Mutations in a nanobody designed against ParE toxin

The target was the ParE toxin of the parDE type II toxin-antitoxin system from Sphingobacteriaceae.

Target sequence: MEIVVRFHPSVLLYLNELVDVLFYENYFSIRESAIDYVTRLIDTVERKIGKAQYHIAPKVIAHRGSWFIHFNISQKTTWYFLFEKSGNHYLITYVFNNYSKEAQNLNL

Starting nanobody, numbered sequentially rather than by an antibody scheme: EVQLVESGGGLVQPGGSLTLSCAASGSISDFYEVAWYRQAPGKKRELVAGIKGDGRTNYMDSVKGRFTISRDNAKNSVYLQMNSLRAEDTAVYYCAAKTIETINEPGYWGQGTLVTVSS

Computed backbone of the complex, before any changes:
């Protein structure tokens, strides 16, 4: 029932840098909106990871995590989070979206 | 460097009310979540209520309907309105904050304010 989700430091760094990218590259006009977007990513991972159908990571990216989930926050952007699990404990180990090199290499 | 300062604790009778305040030295809009935790003597610290930047809130089950968390960005403050207080609500209450970098556990803590509910 209860789930414990933790994020690897490299994922936290990515997400923190994402706030800056979203704001300074004008995806959002105010920084609070960029923070809200990334907050929704984190909340969505925590909500879905123990309940949603998740997938075995393809071999080419399996060194980043054994499993993944994906979802959309906005209509055009699909986010992929890789993770390891043991019982009710989940460690988020990698993140990318459909515009990244990883998605291109996976034909996503 | 963000500092969180709690105030509003005190002694109150069962059924009474208190409002706790948490003033931040930095902008609270930069936090993923600001939350109140409490710790009674001999017990583990527990999450009481949290509020995110867009106003979404969460509460532990035993305080739902009695406690309300709110934020005022202009005053850079977060509040916990505690109504219908019970003896089991006696604890030191801490304001704590998570940033994106400190999602796994809060990176910023206040010094705490004591709430005593006693007849």
């Amino acid at each position: 029932m209860e789930i414990v989700v933790r994020f690897h430091p490299s994922v936290l760094l990515y997400l923190n840098e994402l706030v800056d990218v979203l704001f300074y590259e004008n995806y959002f006009s105010i920084r609070e909106s960029a923070i809200d977007y990334v907050t929704r990513l984190i909340d969505t991972v925590e909500r879905k990871i123990g309940k949603a159908q998740y997938h075995i990571a393809p071999k080419v990216i399996a060194h980043r995590g054994s499993w993944f989930i994906h979802f959309n926050i906005s209509q055009k952007t699909t986010w992929y989070f890789l993770f390891e699990k043991s019982g009710n404990h989940y460690l988020i180990t990698y993140v990318f979206n459909n515009y990244s090199k990883e998605a291109q290499n996976l034909n996503l | 460097e963000v500092q969180l300062v709690e105030s509003g604790g005190g002694l109150v009778q069962p059924g009474g009310s208190l409002t706790l305040s948490c003033a931040a030295s930095g902008s609270i809009s930069d936090f993923y979540e600001v939350a109140w935790y409490r710790q009674a003597p001999g017990k583990k610290r527990e999450l009481v209520a949290g509020i995110k930047g867009d106003g979404r809130t969460n509460y532990m089950d035993s305080v739902k309907g009695r406690f309300t968390i709110s934020r005022d960005n202009a005053k850079n403050s977060v509040y916990l309105q505690m109504n219908s207080l019970r003896a089991e609500d006696t604890a030191v209450y801490y304001c704590a904050a998570k940033t994106i970098e400190t999602i796994n556990e809060p990176g910023y803590w206040g010094q705490g304010t004591l709430v005593t509910v006693s007849s």

Every structure here was modelled, and every effect on binding came from a computed score of the interface, not from an experiment.

The first mutant introduced Asp30Phe and Asn104Met into the starting nanobody, which served as the reference. Asp30 in CDR1 had formed a salt bridge with target Arg31, while Asn104 in CDR3 had rested on target Arg6 and Phe7 and hydrogen-bonded to the Phe7 backbone. The pair was predicted to diminish binding greatly, and no reliable complex emerged. Both mutations replaced a polar bonding partner with a hydrophobic group, so either could have been responsible.

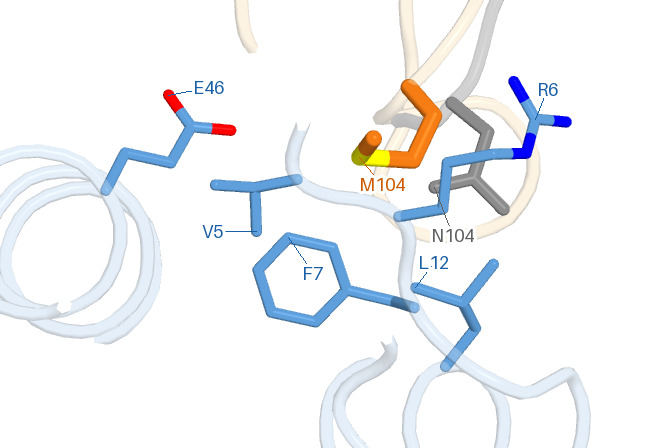
Asn104Met on the reference pose near target Arg6 and Phe7, with the old side chain gray, the new one orange and target residues blue. These views use one predicted model apiece and draw its polar contacts as dashes; only those that persist from model to model count as bonds in the text.

Lys52Tyr was combined with Asn104Tyr. Lys52 in CDR2 had lain against target Thr39 and formed a salt bridge with target Asp43, and Asn104 had bonded to the target's Phe7 backbone. This mutant was far inferior by the score and could not be placed with confidence. Tyrosine lacks the charge of lysine and is much bulkier than asparagine, and both differences may have mattered.

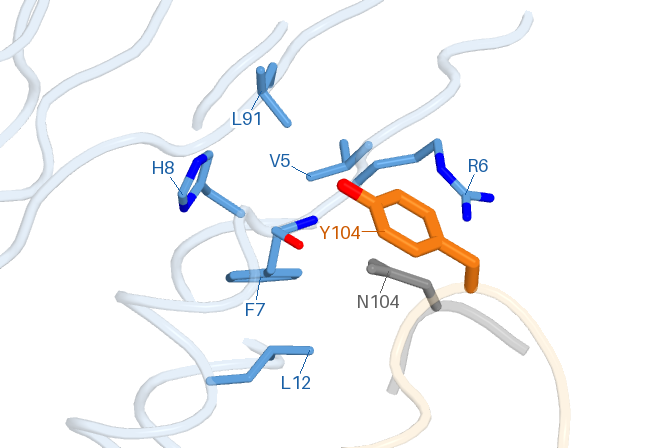
Asn104Tyr overlaid on the reference pose beside target Arg6, Phe7 and His8.

Lys52Thr changed only the lysine that had met target Thr39 and Asp43. The mutant was predicted to bind much more weakly, with no dependable pose. This isolated the cost of replacing Lys52, probably because a short, neutral threonine could neither reach the aspartate nor balance its charge.

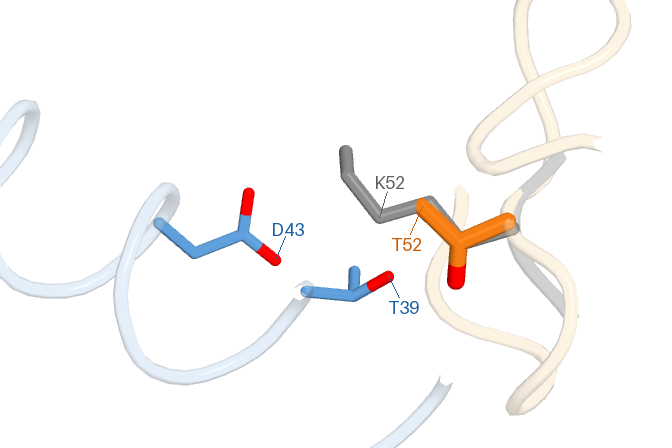
Lys52Thr on the reference pose, with target Thr39 and Asp43.

Phe31Leu and Asn104Gly altered a CDR1 residue with no consistent target contact and the asparagine lying along target Arg6 and Phe7. Together they were predicted to diminish binding sharply, and the binding mode became uncertain. Glycine leaves no side chain to cover the target strand and may have loosened CDR3, although an indirect effect of Leu31 could not be excluded.

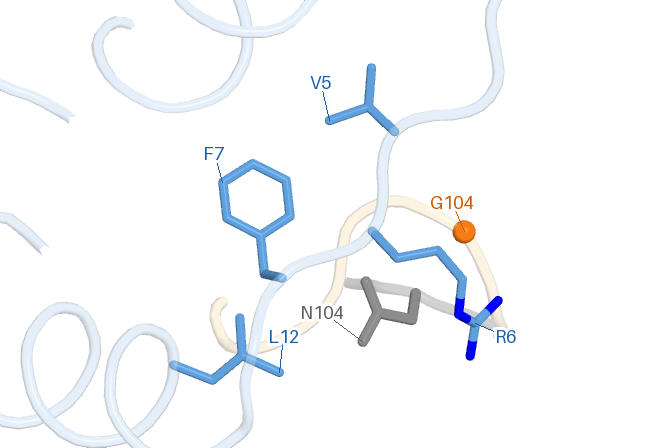
Asn104Gly on the reference pose near target Val5, Arg6 and Phe7.

Gly53Asp came with Ile100Thr. Gly53 in CDR2 had grazed target Glu32 and Asp36, while Ile100 in CDR3 had nestled among target Leu15, Asn16, Val38 and Ile42. By the score the mutant was greatly inferior, and its contacts could not be assigned. Plausibly the new aspartate was repelled by its acidic neighbours, or the smaller, polar threonine suited the largely hydrophobic patch poorly.

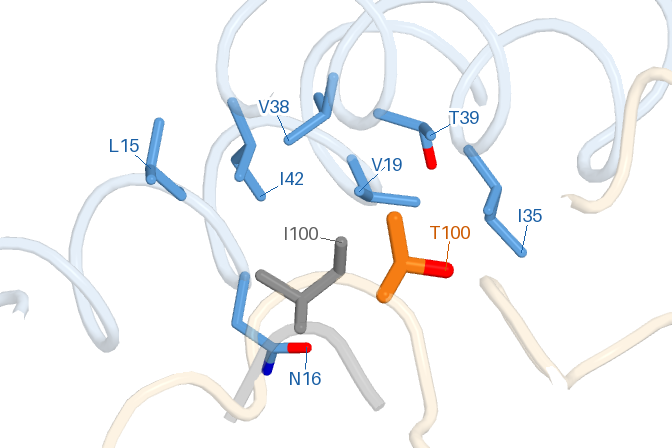
Ile100Thr on the reference pose among target Leu15, Asn16, Val38 and Ile42.

Another mutant carried Arg56Lys, Ile100Leu and Asn104Trp. Arg56 in CDR2 had made a salt bridge with target Asp43, Ile100 had occupied the hydrophobic patch, and Asn104 had lined the target strand. It was predicted to bind more weakly and gave no trustworthy pose. Lysine kept the charge and leucine the hydrophobicity, but their altered shapes, like the bulk of tryptophan, may have spoiled the fit.

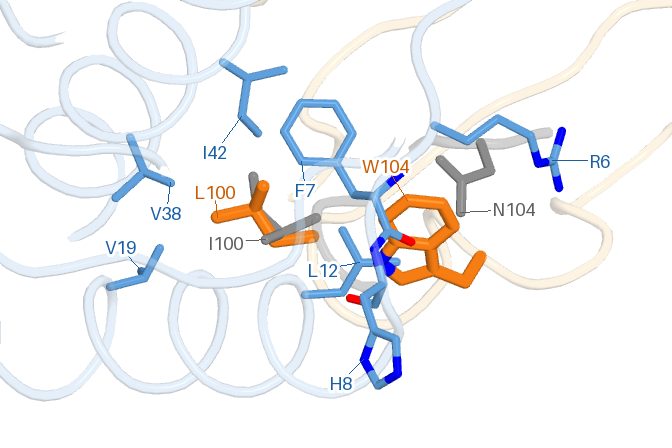
Asn104Trp and Ile100Leu on the reference pose, with target Arg6, Phe7, Val38 and Ile42.

Asp30Asn and Ile103Ala were applied together. Asp30 had paired with target Arg31, and Ile103 in CDR3 had pressed against target Phe7, Leu12 and Ile42. The mutant was superior by the score and became the reference. Asn30 only brushed target Arg31 and Ile35, and Ala103 only skimmed target Leu12 and Ile42. These thinner contacts did not explain the gain, but suggested that neither the salt bridge nor the isoleucine was essential.

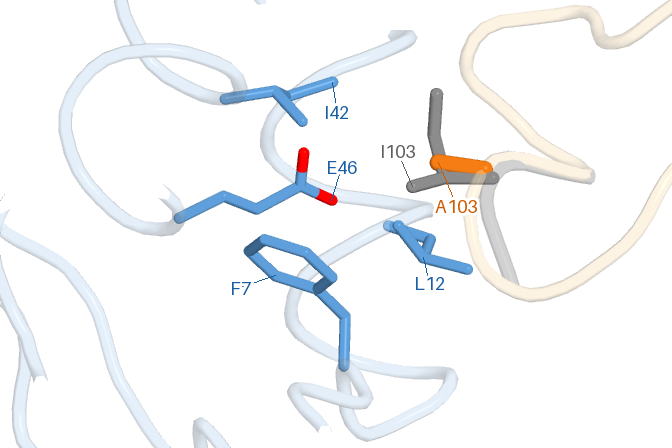
Ile103Ala beside target Phe7, Leu12, Ile42 and Glu46.

Ser29Ile replaced a CDR1 serine that, in the new reference, had touched and hydrogen-bonded to target Glu32. The mutation was predicted to diminish binding and was not kept. Ile29 made only glancing contact with target Glu32 and Ile35, so it apparently gave up a polar interaction for little hydrophobic burial.

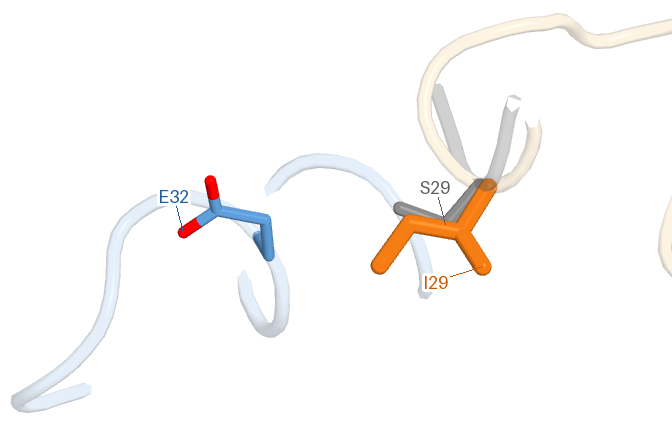
Ser29Ile near target Glu32, with the reference overlaid on the mutant's pose.

Ile100Thr, Glu101Asp and Asn104Asp all fell in CDR3. Ile100 had covered the hydrophobic patch, here including target Ile35, while Glu101 had hydrogen-bonded to target Asn16 and Asn104 to the target's Phe7 backbone. Much weaker binding was predicted, without a credible complex. Added polarity at 100, shorter reach at 101 and a new charge at 104 could each have unsettled the loop.

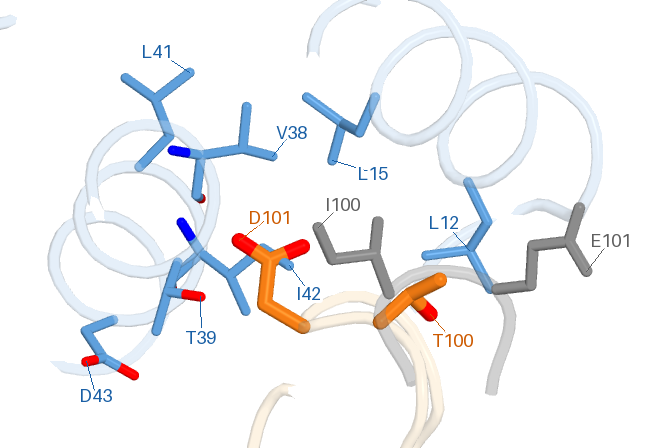
Ile100Thr and Glu101Asp on the reference pose near target Leu12, Leu15, Val38 and Ile42.

Lys52His, Asp54Tyr and Ile100Thr were tried as a set. Lys52 had paired with target Asp43, Asp54 in CDR2 had scarcely reached target Asp36, and Ile100 had sat in the hydrophobic patch. The set was far inferior by the score, and its placement was unresolved. Losing the lysine had already been costly alone, and Thr100 had appeared in other poorly scoring mutants, but the individual effects could not be separated.

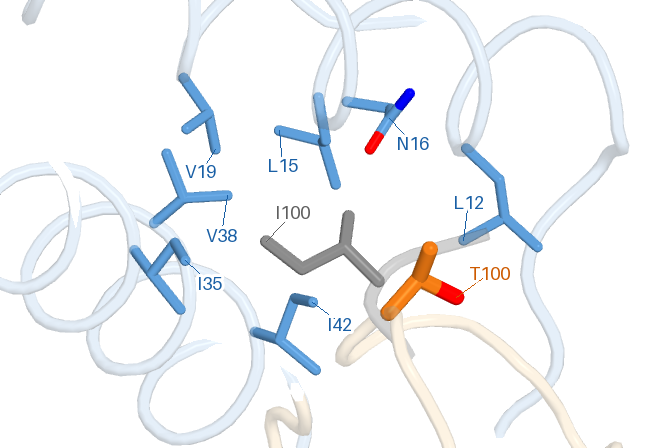
Ile100Thr overlaid on the reference pose, with target Leu15, Asn16, Ile35, Val38 and Ile42.

Asp54Tyr alone replaced the aspartate at the fringe of target Asp36. It was predicted to boost binding greatly and was carried into the reference. Tyr54 lay across target Asp36, Thr39, Arg40 and Asp43 and hydrogen-bonded to Asp43. Elsewhere, binder Arg56 gained contact with target Arg47 and binder Ala103 with target Ile42, while binder Ser29 lost its hydrogen bond to target Glu32. The tyrosine probably helped by covering the helix face and removing a negative charge from an acidic neighbourhood. Its value had been hidden when it came with other mutations.

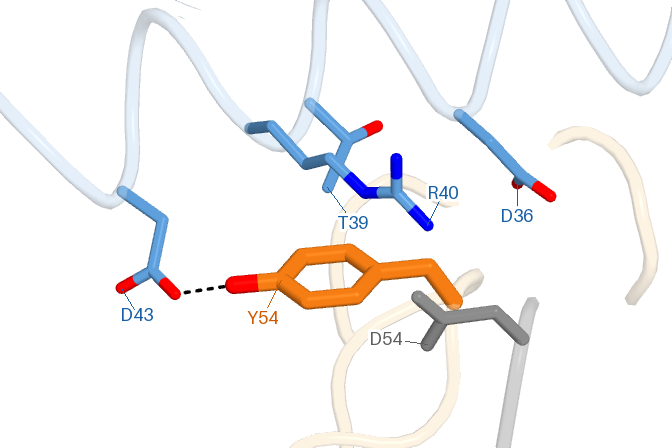
Asp54Tyr with target Asp36, Thr39, Arg40 and Asp43.

Glu101Ser was paired with Asn104Tyr. Glu101 had leaned on target Asn16, and Asn104 on target Arg6 and Phe7. The mutant was predicted to bind far more weakly. Ser101 hardly reached target Leu12 and Asn16, and binder Ala103 lost its packing against target Ile42. Tyr104 retained the strand contacts and backbone hydrogen bond and added target Leu12. The shorter serine may have given up useful contact, or the ring may have displaced the neighbouring loop.

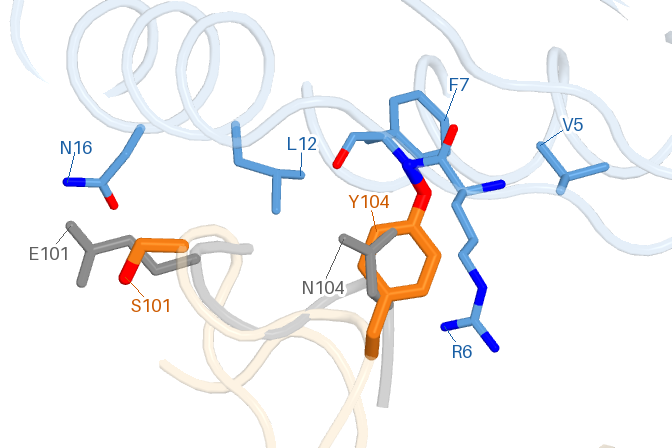
Asn104Tyr and Glu101Ser with target Arg6, Phe7, Leu12 and Asn16.

Tyr54Gln exchanged the ring that had spanned the target helix from Asp36 to Asp43. The result was inferior by the score, so Tyr54 stayed. Gln54 touched only target Arg40, and the hydrogen bond to Asp43 was gone. Other contacts shifted both ways, including a new salt bridge from binder Lys52 to target Glu46. A narrow, flexible amide seemed unable to replace the broad aromatic surface.

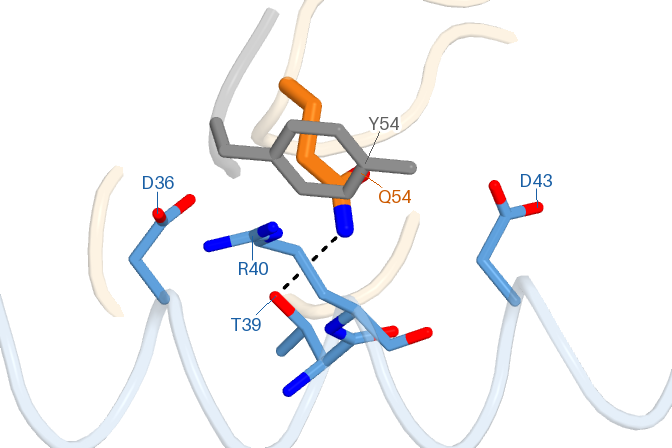
Tyr54Gln beside target Asp36, Thr39, Arg40 and Asp43.

Phe31Leu, Asn58Asp and Ala103Val were introduced together. Neither Phe31 nor Asn58 in CDR2 had made lasting contact with the target, whereas Ala103 had touched target Ile42. This mutant was predicted to bind more tightly, and all three mutations entered the reference. Val103 reached target Phe7, Leu12 and Ile42, and binder Tyr32 gained packing against target Asp43, while Leu31 and Asp58 still lacked stable contacts. Better filling of the hydrophobic surface by valine was a plausible cause, though no mutant isolated it.

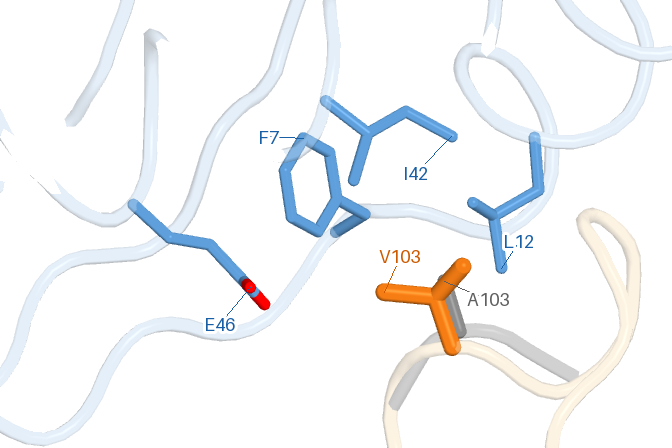
Ala103Val with target Phe7, Leu12, Ile42 and Glu46.

Tyr32Asn changed a CDR1 tyrosine that had rested on target Thr39, Ile42 and Asp43, with hydrogen bonds to the target's Asp43 backbone and Glu46. It was predicted to diminish binding. Asn32 kept only faint contact with target Thr39 and Ile42, and was presumably too short to cover the helix or reach either bonding partner.

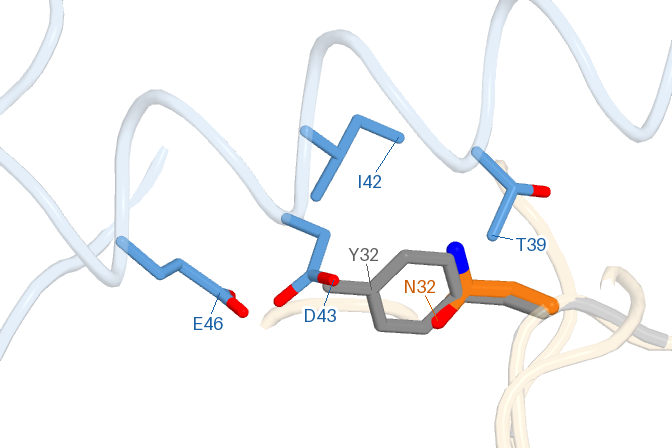
Tyr32Asn near target Thr39, Ile42, Asp43 and Glu46.

Gly53Ser, Val103Ile and Asn104Phe made up the next mutant. Gly53 had lightly touched target Asp36 and Thr39, Val103 had met target Phe7, Leu12 and Ile42, and Asn104 had contacted target Arg6 and the Phe7 backbone. It was greatly inferior by the score and had no convincing pose. All three residues grew, so crowding was a possible explanation.

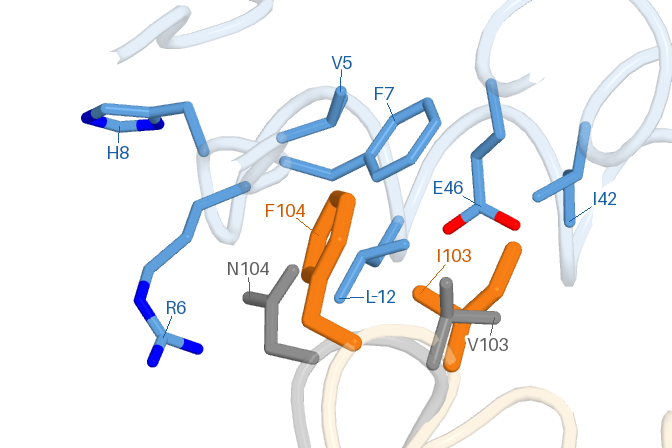
Asn104Phe and Val103Ile on the reference pose, with target Arg6, Phe7, Leu12 and Ile42.

Val103Ala and Asn104Tyr changed the valine set against target Phe7, Leu12 and Ile42 and the asparagine bonded to the target strand. The pair was predicted to diminish binding severely. Ala103 merely grazed target Leu12, while Tyr104 contacted target Arg6, Phe7 and Leu12 and kept the backbone bond. Binder Glu101 lost its hydrogen bond to target Asn16, binder Tyr32 lost packing against target Asp43, and binder Asn30 traded contact with target Ile35 for a hydrogen bond to Arg31. The smaller residue at 103 and the ring at 104 may together have shifted how the nanobody sat.

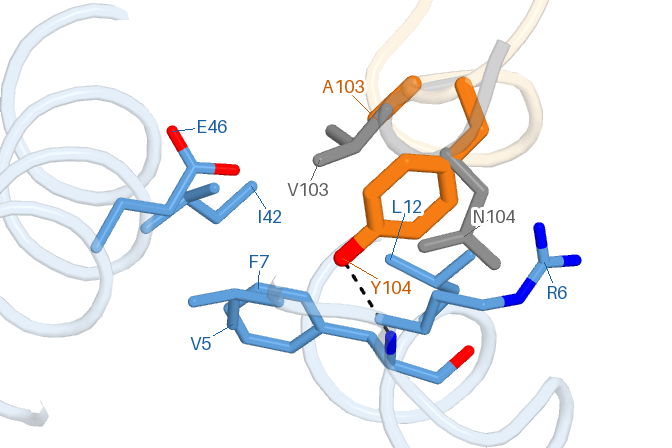
Asn104Tyr and Val103Ala beside target Arg6, Phe7, Leu12 and Ile42.

Ser29Thr was combined with Tyr54Leu and Ile100Leu. Ser29 had touched target Glu32, Tyr54 had covered the helix and bonded to target Asp43, and Ile100 had fitted among target Leu15, Asn16, Val38 and Ile42. The mutant was predicted to bind more weakly. Thr29 had no persistent contact, and Leu54 kept target Thr39, Arg40 and Asp43 but lacked the hydrogen bond. Leu100 lay against target Val38 and Thr39, with its backbone bonded to target Asn16, and the salt bridge of binder Lys52 moved from target Asp43 to Glu46. Hydrophobicity alone seemed insufficient to preserve the fit, though no single mutation could be blamed.

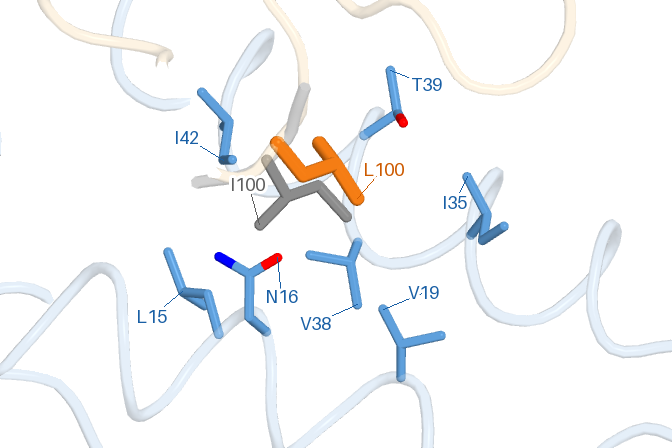
Ile100Leu among target Leu15, Asn16, Val38, Thr39 and Ile42.

The best design overall carried Asp30Asn, Phe31Leu, Asp54Tyr, Asn58Asp and Ile103Val. It was predicted to bind much more tightly than the starting nanobody, with a confidently modelled interface.

Its sequence was: EVQLVESGGGLVQPGGSLTLSCAASGSISNLYEVAWYRQAPGKKRELVAGIKGYGRTDYMDSVKGRFTISRDNAKNSVYLQMNSLRAEDTAVYYCAAKTIETVNEPGYWGQGTLVTVSS

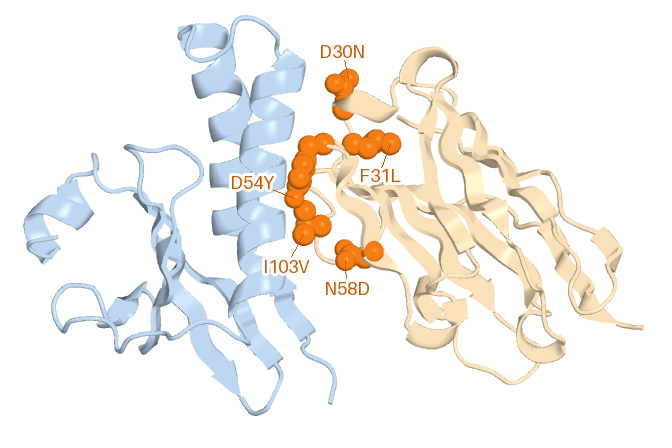
The whole final complex, with the target pale blue, the nanobody pale orange and side chains that differ from the start as orange spheres.

The predictions favored a binder that surrounded target Asp43 with positive charges and aromatic rings. Binder Lys52 and Arg56 supplied the salt bridges, while Tyr32 and Tyr54 covered the helix and added hydrogen bonds. The evidence was most direct at positions 32, 52 and 54, each of which was mutated alone. In CDR3, where the evidence came only from combined mutations, the predictions favored branched hydrophobic side chains, with Ile100 against target Leu15, Val38 and Ile42 and Val103 against target Phe7, Leu12 and Ile42. Polar binder residues completed the interface, with Glu101 reaching target Asn16, Asn104 bonding to the target's Phe7 backbone, Glu105 pairing with target Arg6, and a small Ser29 beside target Glu32.

The predictions argued against an acidic residue at binder position 54, loss of the charge at 52, replacement of either tyrosine with a smaller amide, and a bulky hydrophobic residue at 29. Every mutant that altered Gly53, Ile100, Glu101 or Asn104 was also inferior by the score, so these appeared safest left alone, although none was changed in isolation.